Student: The target is a metal dependent phosphohydrolase from Calderihabitans maritimus, or perhaps one domain of it. Here is its sequence: MAILENPLYNDYIQRIDFKEKGRPFCRHNLDHFLSTARISYILLLENDEIDMLACRAGIPREKVKELVYAAGLLHDIGRWKAYETGEDHARLSARYAKEILQESGYTSREIEVICQAIMEHRGKSKHLSLLGERLHQADSFSRSCYQCSAQNECYKFNRDKYRLEY
The binder is an 89-residue minibinder, which starts as: MSKKMKRLIDELEDLDIPAMISLVNPLTFPVWFFLEDYKSKKEMLKAIKKVLKVISKYPSVSNIQVKPFDPDIIFIRVTFNPGDDDDDN

Backbone model:
């Protein structure tokens, strides 16, 4: 996939890894991004929403999988900068995603769809696009908190008791 | 999640197979296989067989659903009997 080969993408992944060195849980590495992409796509398939997404987004059905994976792979790509400035990582991620997607040959419409979903992925918007909603859900499910070695120390896991429910 | 389900998930994780366990519910969990993680369909089917063999060791599993989800994705959904919170030997 062209995103995974993009030099900016790989640079930003490395920057995130550096900023999160020593973090015992909730790391934002390539496994997280790939899991989020995969779970987003699985949620759309299970709910029979592929055609609906294509229709609402104005993109060919055969491009849906690629766009969903792009959104998942890019949704947190701005976290390294958020650690430096305190800015909203969803906004930063959408900005950096636009740059990476332009270099990777995506059309303007595809970039708009992906970046809107990234802007929405924290779930704070009053109105979410379908892709944004599924990306938000997948982001929560991809943390694999039941497998995390730091469960006892994690306020997110203890606060929400069963965040792994689907 | 019951002790038996947690034990099964742990045993599946110990297989060290390219598979994802996510979207876990109190009585059910899926195991997702992605073709892109394997050299061939043959290798993916081999991994699926290993997982099914481990699941078969658990009599408290009441249902196993194997579903092609996309040309590139297969999942196995494992369901446990209600009320199996403690081990029965």
């Amino acid at each position: 996939m062209a995103i995974l080969e993009n030099p900016l993408y790989n640079d930003y992944i490395q920057r995130i890894d550096f900023k999160e060195k020593g973090r015992p849980f909730c790391r934002h590495n390539l496994d997280h991004f790939l899991s989020t992409a995969r779970i987003s796509y699985i949620l759309l398939l299970e709910n029979d929403e592929i055609d609906m997404l294509a229709c609402r987004a104005g993109i060919p059905r055969e491009k849906v999988k690629e766009l969903v994976y792009a959104a998942g792979l890019l949704h947190d790509i701005g976290r390294w900068k958020a650690y430096e400035t305190g800015e909203d990582h969803a906004r930063l991620s959408a900005r950096y995603a636009k740059e990476i997607l332009q270099e990777s040959g995506y059309t303007s419409r595809e970039i708009e769809v992906i970046c809107q979903a990234i802007m929405e992925h924290r779930g704070k918007s009053k109105h979410l696009s379908l892709l944004g909603e599924r990306l938000h859900q997948a982001d929560s499910f991809s943390r694999s908190c039941y497998q995390c070695s730091a469960q006892n120390e994690c306020y997110k896991f203890n606060r929400d008791k069963y965040r792994l429910e689907y | 999640m019951s002790k038996k389900m947690k034990r099964l998930i742990d045993e599946l994780e110990d297989l060290d197979i390219p598979a994802m366990i996510s979207l876990v519910n109190p009585l059910t969990f899926p195991v997702w296989f992605f073709l892109e993680d394997y050299k061939s369909k043959k290798e993916m089917l081999k991994a699926i067989k290993k997982v099914l063999k481990v699941i078969s060791k658990y009599p408290s599993v009441s249902n196993i659903q194997v579903k092609p989800f996309d040309p590139d994705i297969i999942f196995i959904r494992v369901t446990f009997n209600p009320g199996d919170d403690d081990d029965d030997n």
Where on the target does it sit?

Tutor: Mostly on helices. The target offers a greasy patch (I39, I42, L43, L45) edged by polar and charged residues: S35, R38, Y41, E46, K65 and Y69, plus L164 in a loop. In the starting model, the binder's M20, L23, W32, F34 and F69 cover the greasy part. Its E36 and D37 form salt bridges with target R38, D72 with K65, and R77 with E46. Everything we discuss, structures and outcomes alike, is computed by models; no experiment has checked any of it.

Student: S22 is on strand 1 and its side chain hydrogen-bonds to the backbone of target F141. F75, on strand 4, has no lasting contact. If we make S22L/F75R, do we lose affinity?

Tutor: No, we gain it, according to the prediction, and this mutant becomes the baseline. L22 gives up the hydrogen bond but now rests against target I39, I42 and L164, while R75 forms a salt bridge with E46. Greasy against greasy and plus against minus both seem to suit this site, though the two mutations came together and the binder also settles differently, so neither can claim the credit.

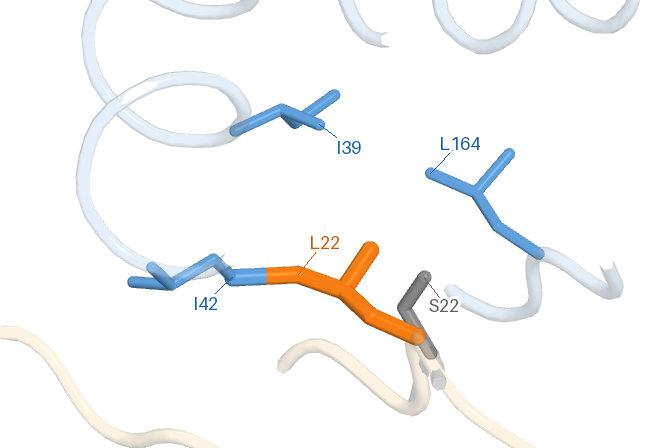
S22L beside target I39, I42 and L164, with the old side chain in gray, the new one in orange and the target's residues in blue. The close-ups each come from a single predicted structure, whose polar contacts are dashed; the text goes by what most predictions agree on, which may be fewer bonds.

Student: Next, F34 on strand 2, which lies against target R38 and I42. Could you be kind and say whether after F34L the binder attaches to the target better than before?

Tutor: No, it is predicted to attach less well, so F34 stays. L34 still reaches R38 but loses I42, probably because leucine is smaller and lacks the flat ring. Two contacts elsewhere go too: W32's hydrogen bond to E46 and D72's salt bridge with K65.

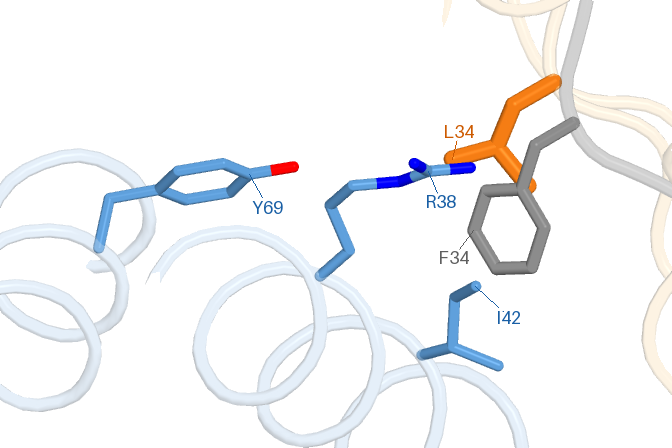
F34L beside target R38, I42 and Y69.

Student: At the end of strand 3, D70 hydrogen-bonds to target Y41 and pairs with K65, and D72 in the loop after it also pairs with K65. Is binding to the target enhanced by the D70Y/D72K variant?

Tutor: No, diminished, by the model's estimate, and the baseline stands. Y70 keeps a hydrogen bond to Y41, now through its backbone, and lies against target E62. K72 touches nothing lastingly. Both salt bridges to K65 are gone, and a lysine is a poor partner for another lysine, which may be the cost. The pair was not split, so we can't say which mutation matters more.

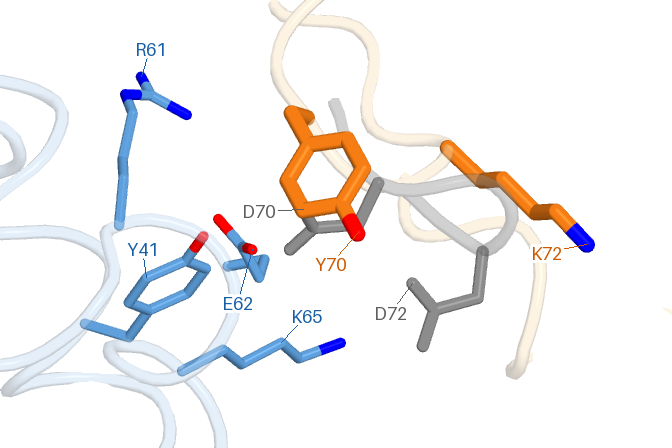
D70Y and D72K beside target Y41, R61, E62 and K65.

Student: K6, on helix 1, sits close to target R163, plus near plus. If we make K6N, do we lose affinity?

Tutor: No, predicted affinity is kept, with no real gain either, so K6 remains. N6 only grazes R163. Removing the like charge might have helped, but L23's contact with E46 and D70's salt bridge with K65 disappear in the new pose, which may offset it.

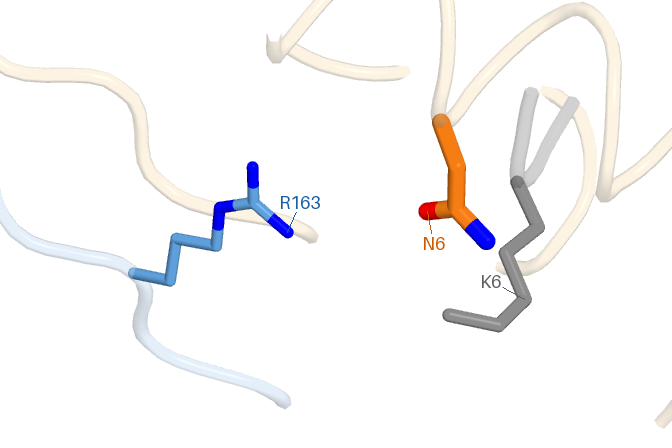
K6N beside target R163.

Student: R77 on strand 4 forms a salt bridge with target E46. Could you be kind and say whether after R77E the binder attaches better than before?

Tutor: No, less well, the models suggest, and R77 is retained. E77 has no lasting partner, and P30 also loses its contact with E46. The likely reason is charge: the mutation sets a negative side chain near a negative target residue.

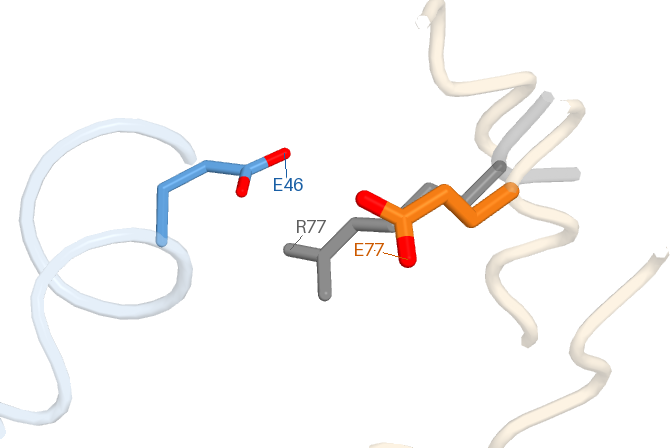
R77E beside target E46.

Student: Now two of the baseline's charged residues become greasy: D72, paired with target K65, and R75, paired with E46. Is binding enhanced by the D72L/R75F variant?

Tutor: No, diminished, as far as the prediction goes, so both charges stay. L72 merely brushes K65 and F75 finds no partner, so two salt bridges vanish without replacement. L23 and W32 also let go of E46. Greasy side chains cannot answer the charges of K65 and E46, which fits the result, but the two effects are not separated.

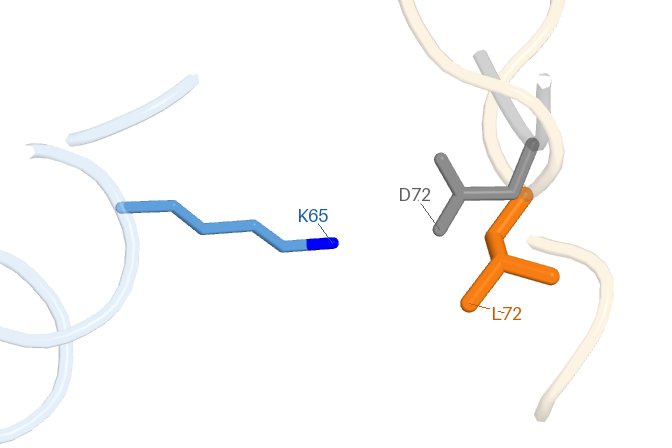
D72L beside target K65.

Student: L23, in the loop after strand 1, leans on target L43 and E46. If we make L23M, do we lose affinity?

Tutor: No, it is expected to hold about level, and L23 is kept. M23 swaps those neighbors for Y166. Both side chains are greasy and similar in size, so one set of contacts may simply stand in for the other.

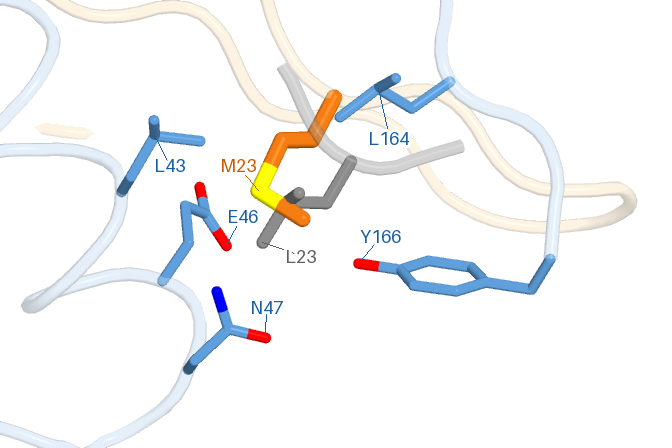
L23M beside target L43, E46, N47, L164 and Y166.

Student: What about the same position with its neighbor? I21 lightly touches target Y162 and R163. Could you be kind and say whether after I21F/L23V the binder attaches better than before?

Tutor: No, about as before, in the computed ranking, and neither mutation is adopted. F21 has no lasting contact and V23 just skims L164. L22 loses I39 and W32 loses its hydrogen bond to E46, so a drop would have been no surprise; the contacts don't explain why the outcome holds.

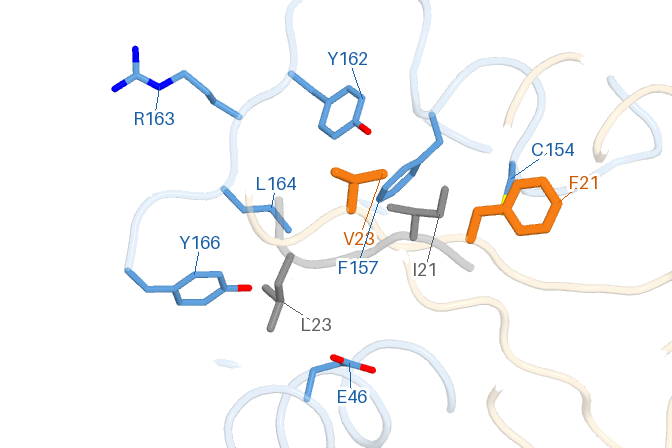
L23V and I21F beside target E46, C154, F157, Y162, R163, L164 and Y166.

Student: Let's revisit position 22, where the baseline's L22 covers target I39, I42 and L164, and add a change at D14, a helix 1 residue that touches nothing. Is binding enhanced by the D14E/L22S variant?

Tutor: No, diminished, on the models' reckoning; L22 and D14 stay. S22 only skims L164, and contacts from P30, W32 and R77 to E46 are lost as well. E14 is as free of contacts as D14 was, so the loss of a greasy side chain at 22 is the likelier cause, though not an isolated one.

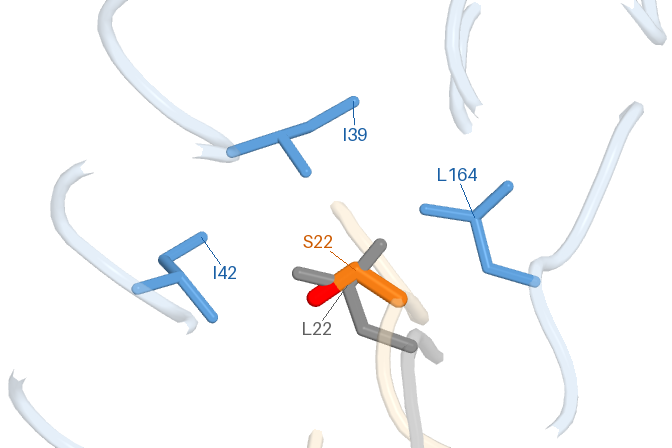
L22S beside target I39, I42 and L164.

Student: E13, on helix 1, pairs with target R163, and D37, in the loop after strand 2, pairs with R38. If we make E13I/D37Q, do we lose affinity?

Tutor: No, we gain a large amount, if the prediction holds, and this mutant is the new baseline. That is curious, since two salt bridges go: I13 has no lasting contact, and Q37 lies against R38 without a charge pair. In the altered pose, though, E36 picks up a hydrogen bond to target Y69 and rests on its ring, while P30 leaves E46. The gain at Y69 may contribute, but it hardly accounts for so large a change, and the mutations were not tested apart.

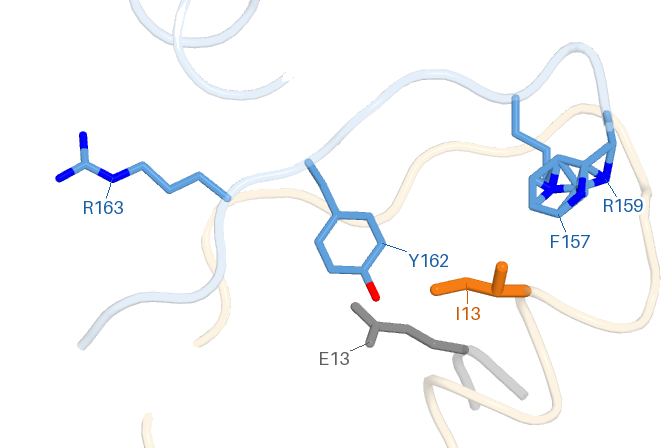
E13I beside target F157, R159, Y162 and R163.

Student: D16 is in the loop between helix 1 and strand 1, away from any steady partner. Could you be kind and say whether after D16Y the binder attaches better than before?

Tutor: No, far less well, by prediction, so D16 stays. Y16 makes no lasting contact either. The binder does move: L22 loses I39, and L23 trades L43 and E46 for E165, while P30 regains E46. Those shifts accompany the drop, but the contacts don't show why it is so large.

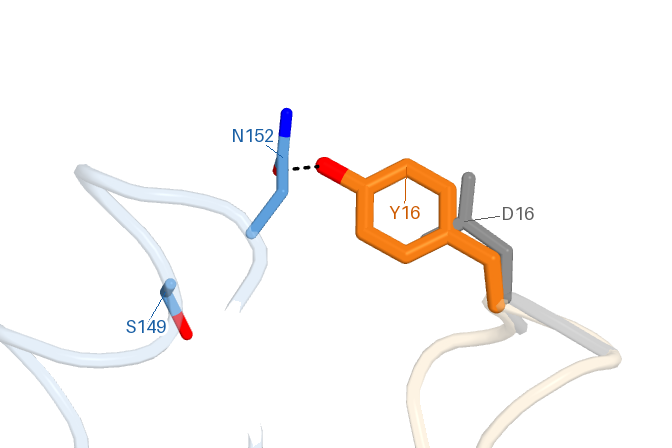
D16Y beside target S149 and N152.

Student: Back to R77 and its salt bridge with target E46. Is binding enhanced by the R77Y variant?

Tutor: No, essentially unaltered, the models say, and R77 is kept. Y77 loses the salt bridge and gains no steady partner. Set beside the weaker R77E, this suggests that position 77 can do without the plus charge but does not welcome a minus charge near E46.

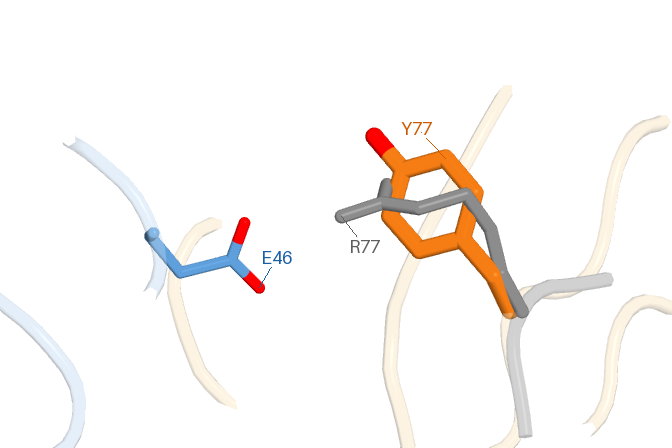
R77Y beside target E46.

Student: I13 currently touches nothing, and F34 still lies on target R38 and I42. If we make I13K/F34W, do we lose affinity?

Tutor: Yes, affinity is predicted to fall, and the baseline is unchanged. Locally it looks attractive: K13 forms a salt bridge with target E165, and W34 keeps R38 and I42 while adding a hydrogen bond to Y69. But L22 loses both I39 and I42, and L23 leaves L43 for R163. Losing that greasy contact may outweigh the new polar ones; which mutation is to blame stays open.

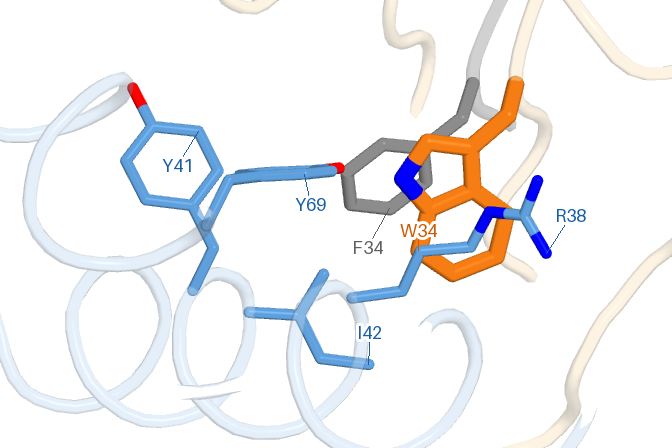
F34W beside target R38, Y41, I42 and Y69.

Student: M20, on strand 1, rests on target R38 and I42. Could you be kind and say whether after M20Y the binder attaches better than before?

Tutor: Yes, it attaches better, in the prediction, and M20Y joins the baseline. Y20 keeps R38 and I42, reaches S35 and I39 too, and hydrogen-bonds to S35 and R38. L22 loses I39 in exchange. Tyrosine offers both an aromatic ring and a polar hydroxyl, which plausibly suits a spot where greasy and polar residues meet. As a single mutation, it earns the credit by itself.

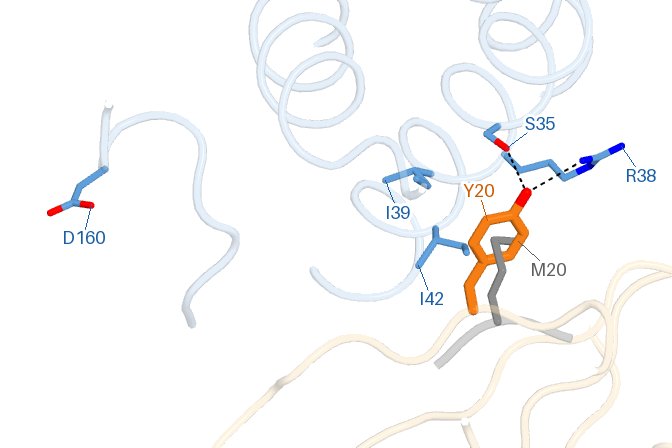
M20Y beside target S35, R38, I39, I42 and D160.

Student: L22 now touches target I42 and L164, and W32, on strand 2, covers I42, L45 and E46 with a hydrogen bond to E46. Is binding enhanced by the L22M/W32H variant?

Tutor: No, diminished, according to the models, so L22 and W32 remain. M22 holds I42 and exchanges L164 for L43 and E46. H32 keeps I42 and the hydrogen bond to E46 but loses L45, perhaps because histidine is smaller and more polar than tryptophan. D72 regains its K65 salt bridge, evidently not enough to compensate. The two mutations remain tangled.

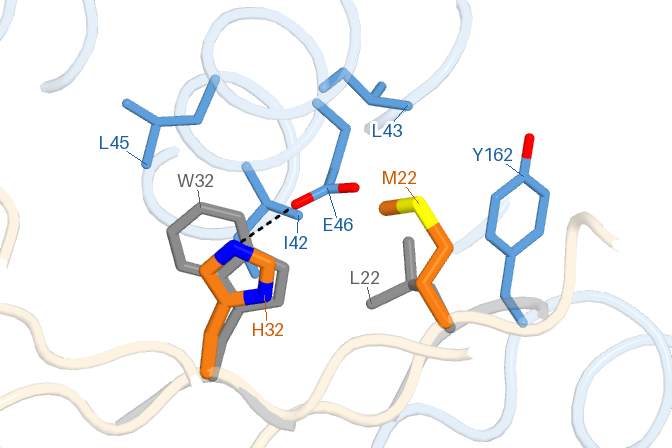
L22M and W32H beside target I42, L43, L45, E46 and Y162.

Student: Y20 has its hydrogen bonds to target S35 and R38, and L22 its two greasy neighbors. If we make Y20S/L22W, do we lose affinity?

Tutor: Yes, a great deal of it, the prediction says, and the baseline stays put. W22 actually touches more of the target: I42, L43, F141 and Y166. S20, however, only grazes I42, and all of Y20's other contacts are gone. Serine is too small to replace tyrosine's ring, which probably hurts, but a share of the loss could come from W22.

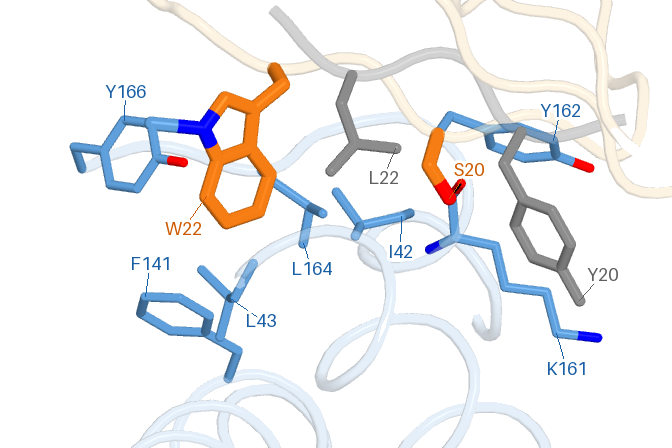
L22W and Y20S beside target I42, L43, F141, K161, Y162, L164 and Y166.

Student: V24, in the loop after strand 1, has no lasting contact. Could you be kind and say whether after V24L the binder attaches better than before?

Tutor: No, about as before, by the models' estimate, and V24 is kept. L24 reaches target E46, and L22 gains L43. A greasy side chain against a charged one may offer little, which would fit the flat result.

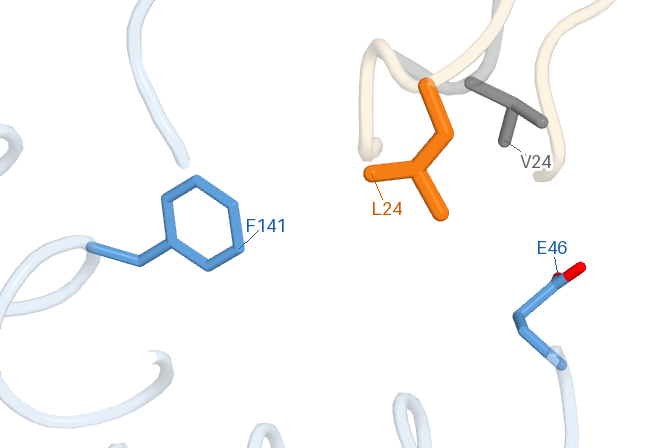
V24L beside target E46 and F141.

Student: So which mutant comes out best overall, and how does it compare with the start?

Tutor: The one that took up M20Y. It carries S22L, F75R, E13I, D37Q and M20Y, and is predicted to bind far better than the starting design. Its sequence is: MSKKMKRLIDELIDLDIPAYILLVNPLTFPVWFFLEQYKSKKEMLKAIKKVLKVISKYPSVSNIQVKPFDPDIIRIRVTFNPGDDDDDN

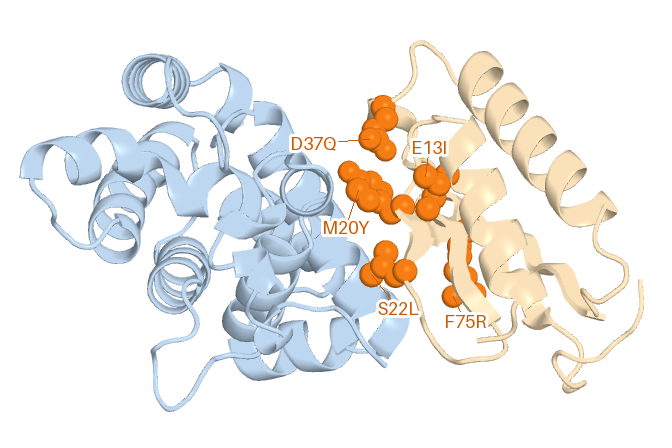
The whole final complex, with the target in pale blue, the binder in pale orange and the side chains that differ from the start as orange spheres.

Student: What does this target want from a binder, then?

Tutor: The predictions favor a greasy, largely aromatic center with matched charges around it. At 20, they favor tyrosine, which covers I39 and I42 and hydrogen-bonds to S35 and R38. At 22, leucine does best; serine, methionine and tryptophan all appear in weaker mutants, though always alongside another mutation. At 34, keep phenylalanine on R38 and I42: leucine alone is worse, and tryptophan did worse in a pair. W32 covers I42, L45 and E46, and its one replacement, histidine, was also tested only in a pair.

Around the edge, E36 serves R38 and Y69, and Q37 lies on R38, though Q37's own share of the gain is unknown. Near E46, avoid a negative charge at 77; arginine and tyrosine rank alike there. Acidic residues at 70 and 72 seem to suit K65, but they were changed only in pairs. Positions 23 and 24 tolerate similar greasy side chains. Leave D16 alone, even though its contacts don't tell us why. And don't just count contacts: some mutants gained attractive ones and were still predicted to bind less well.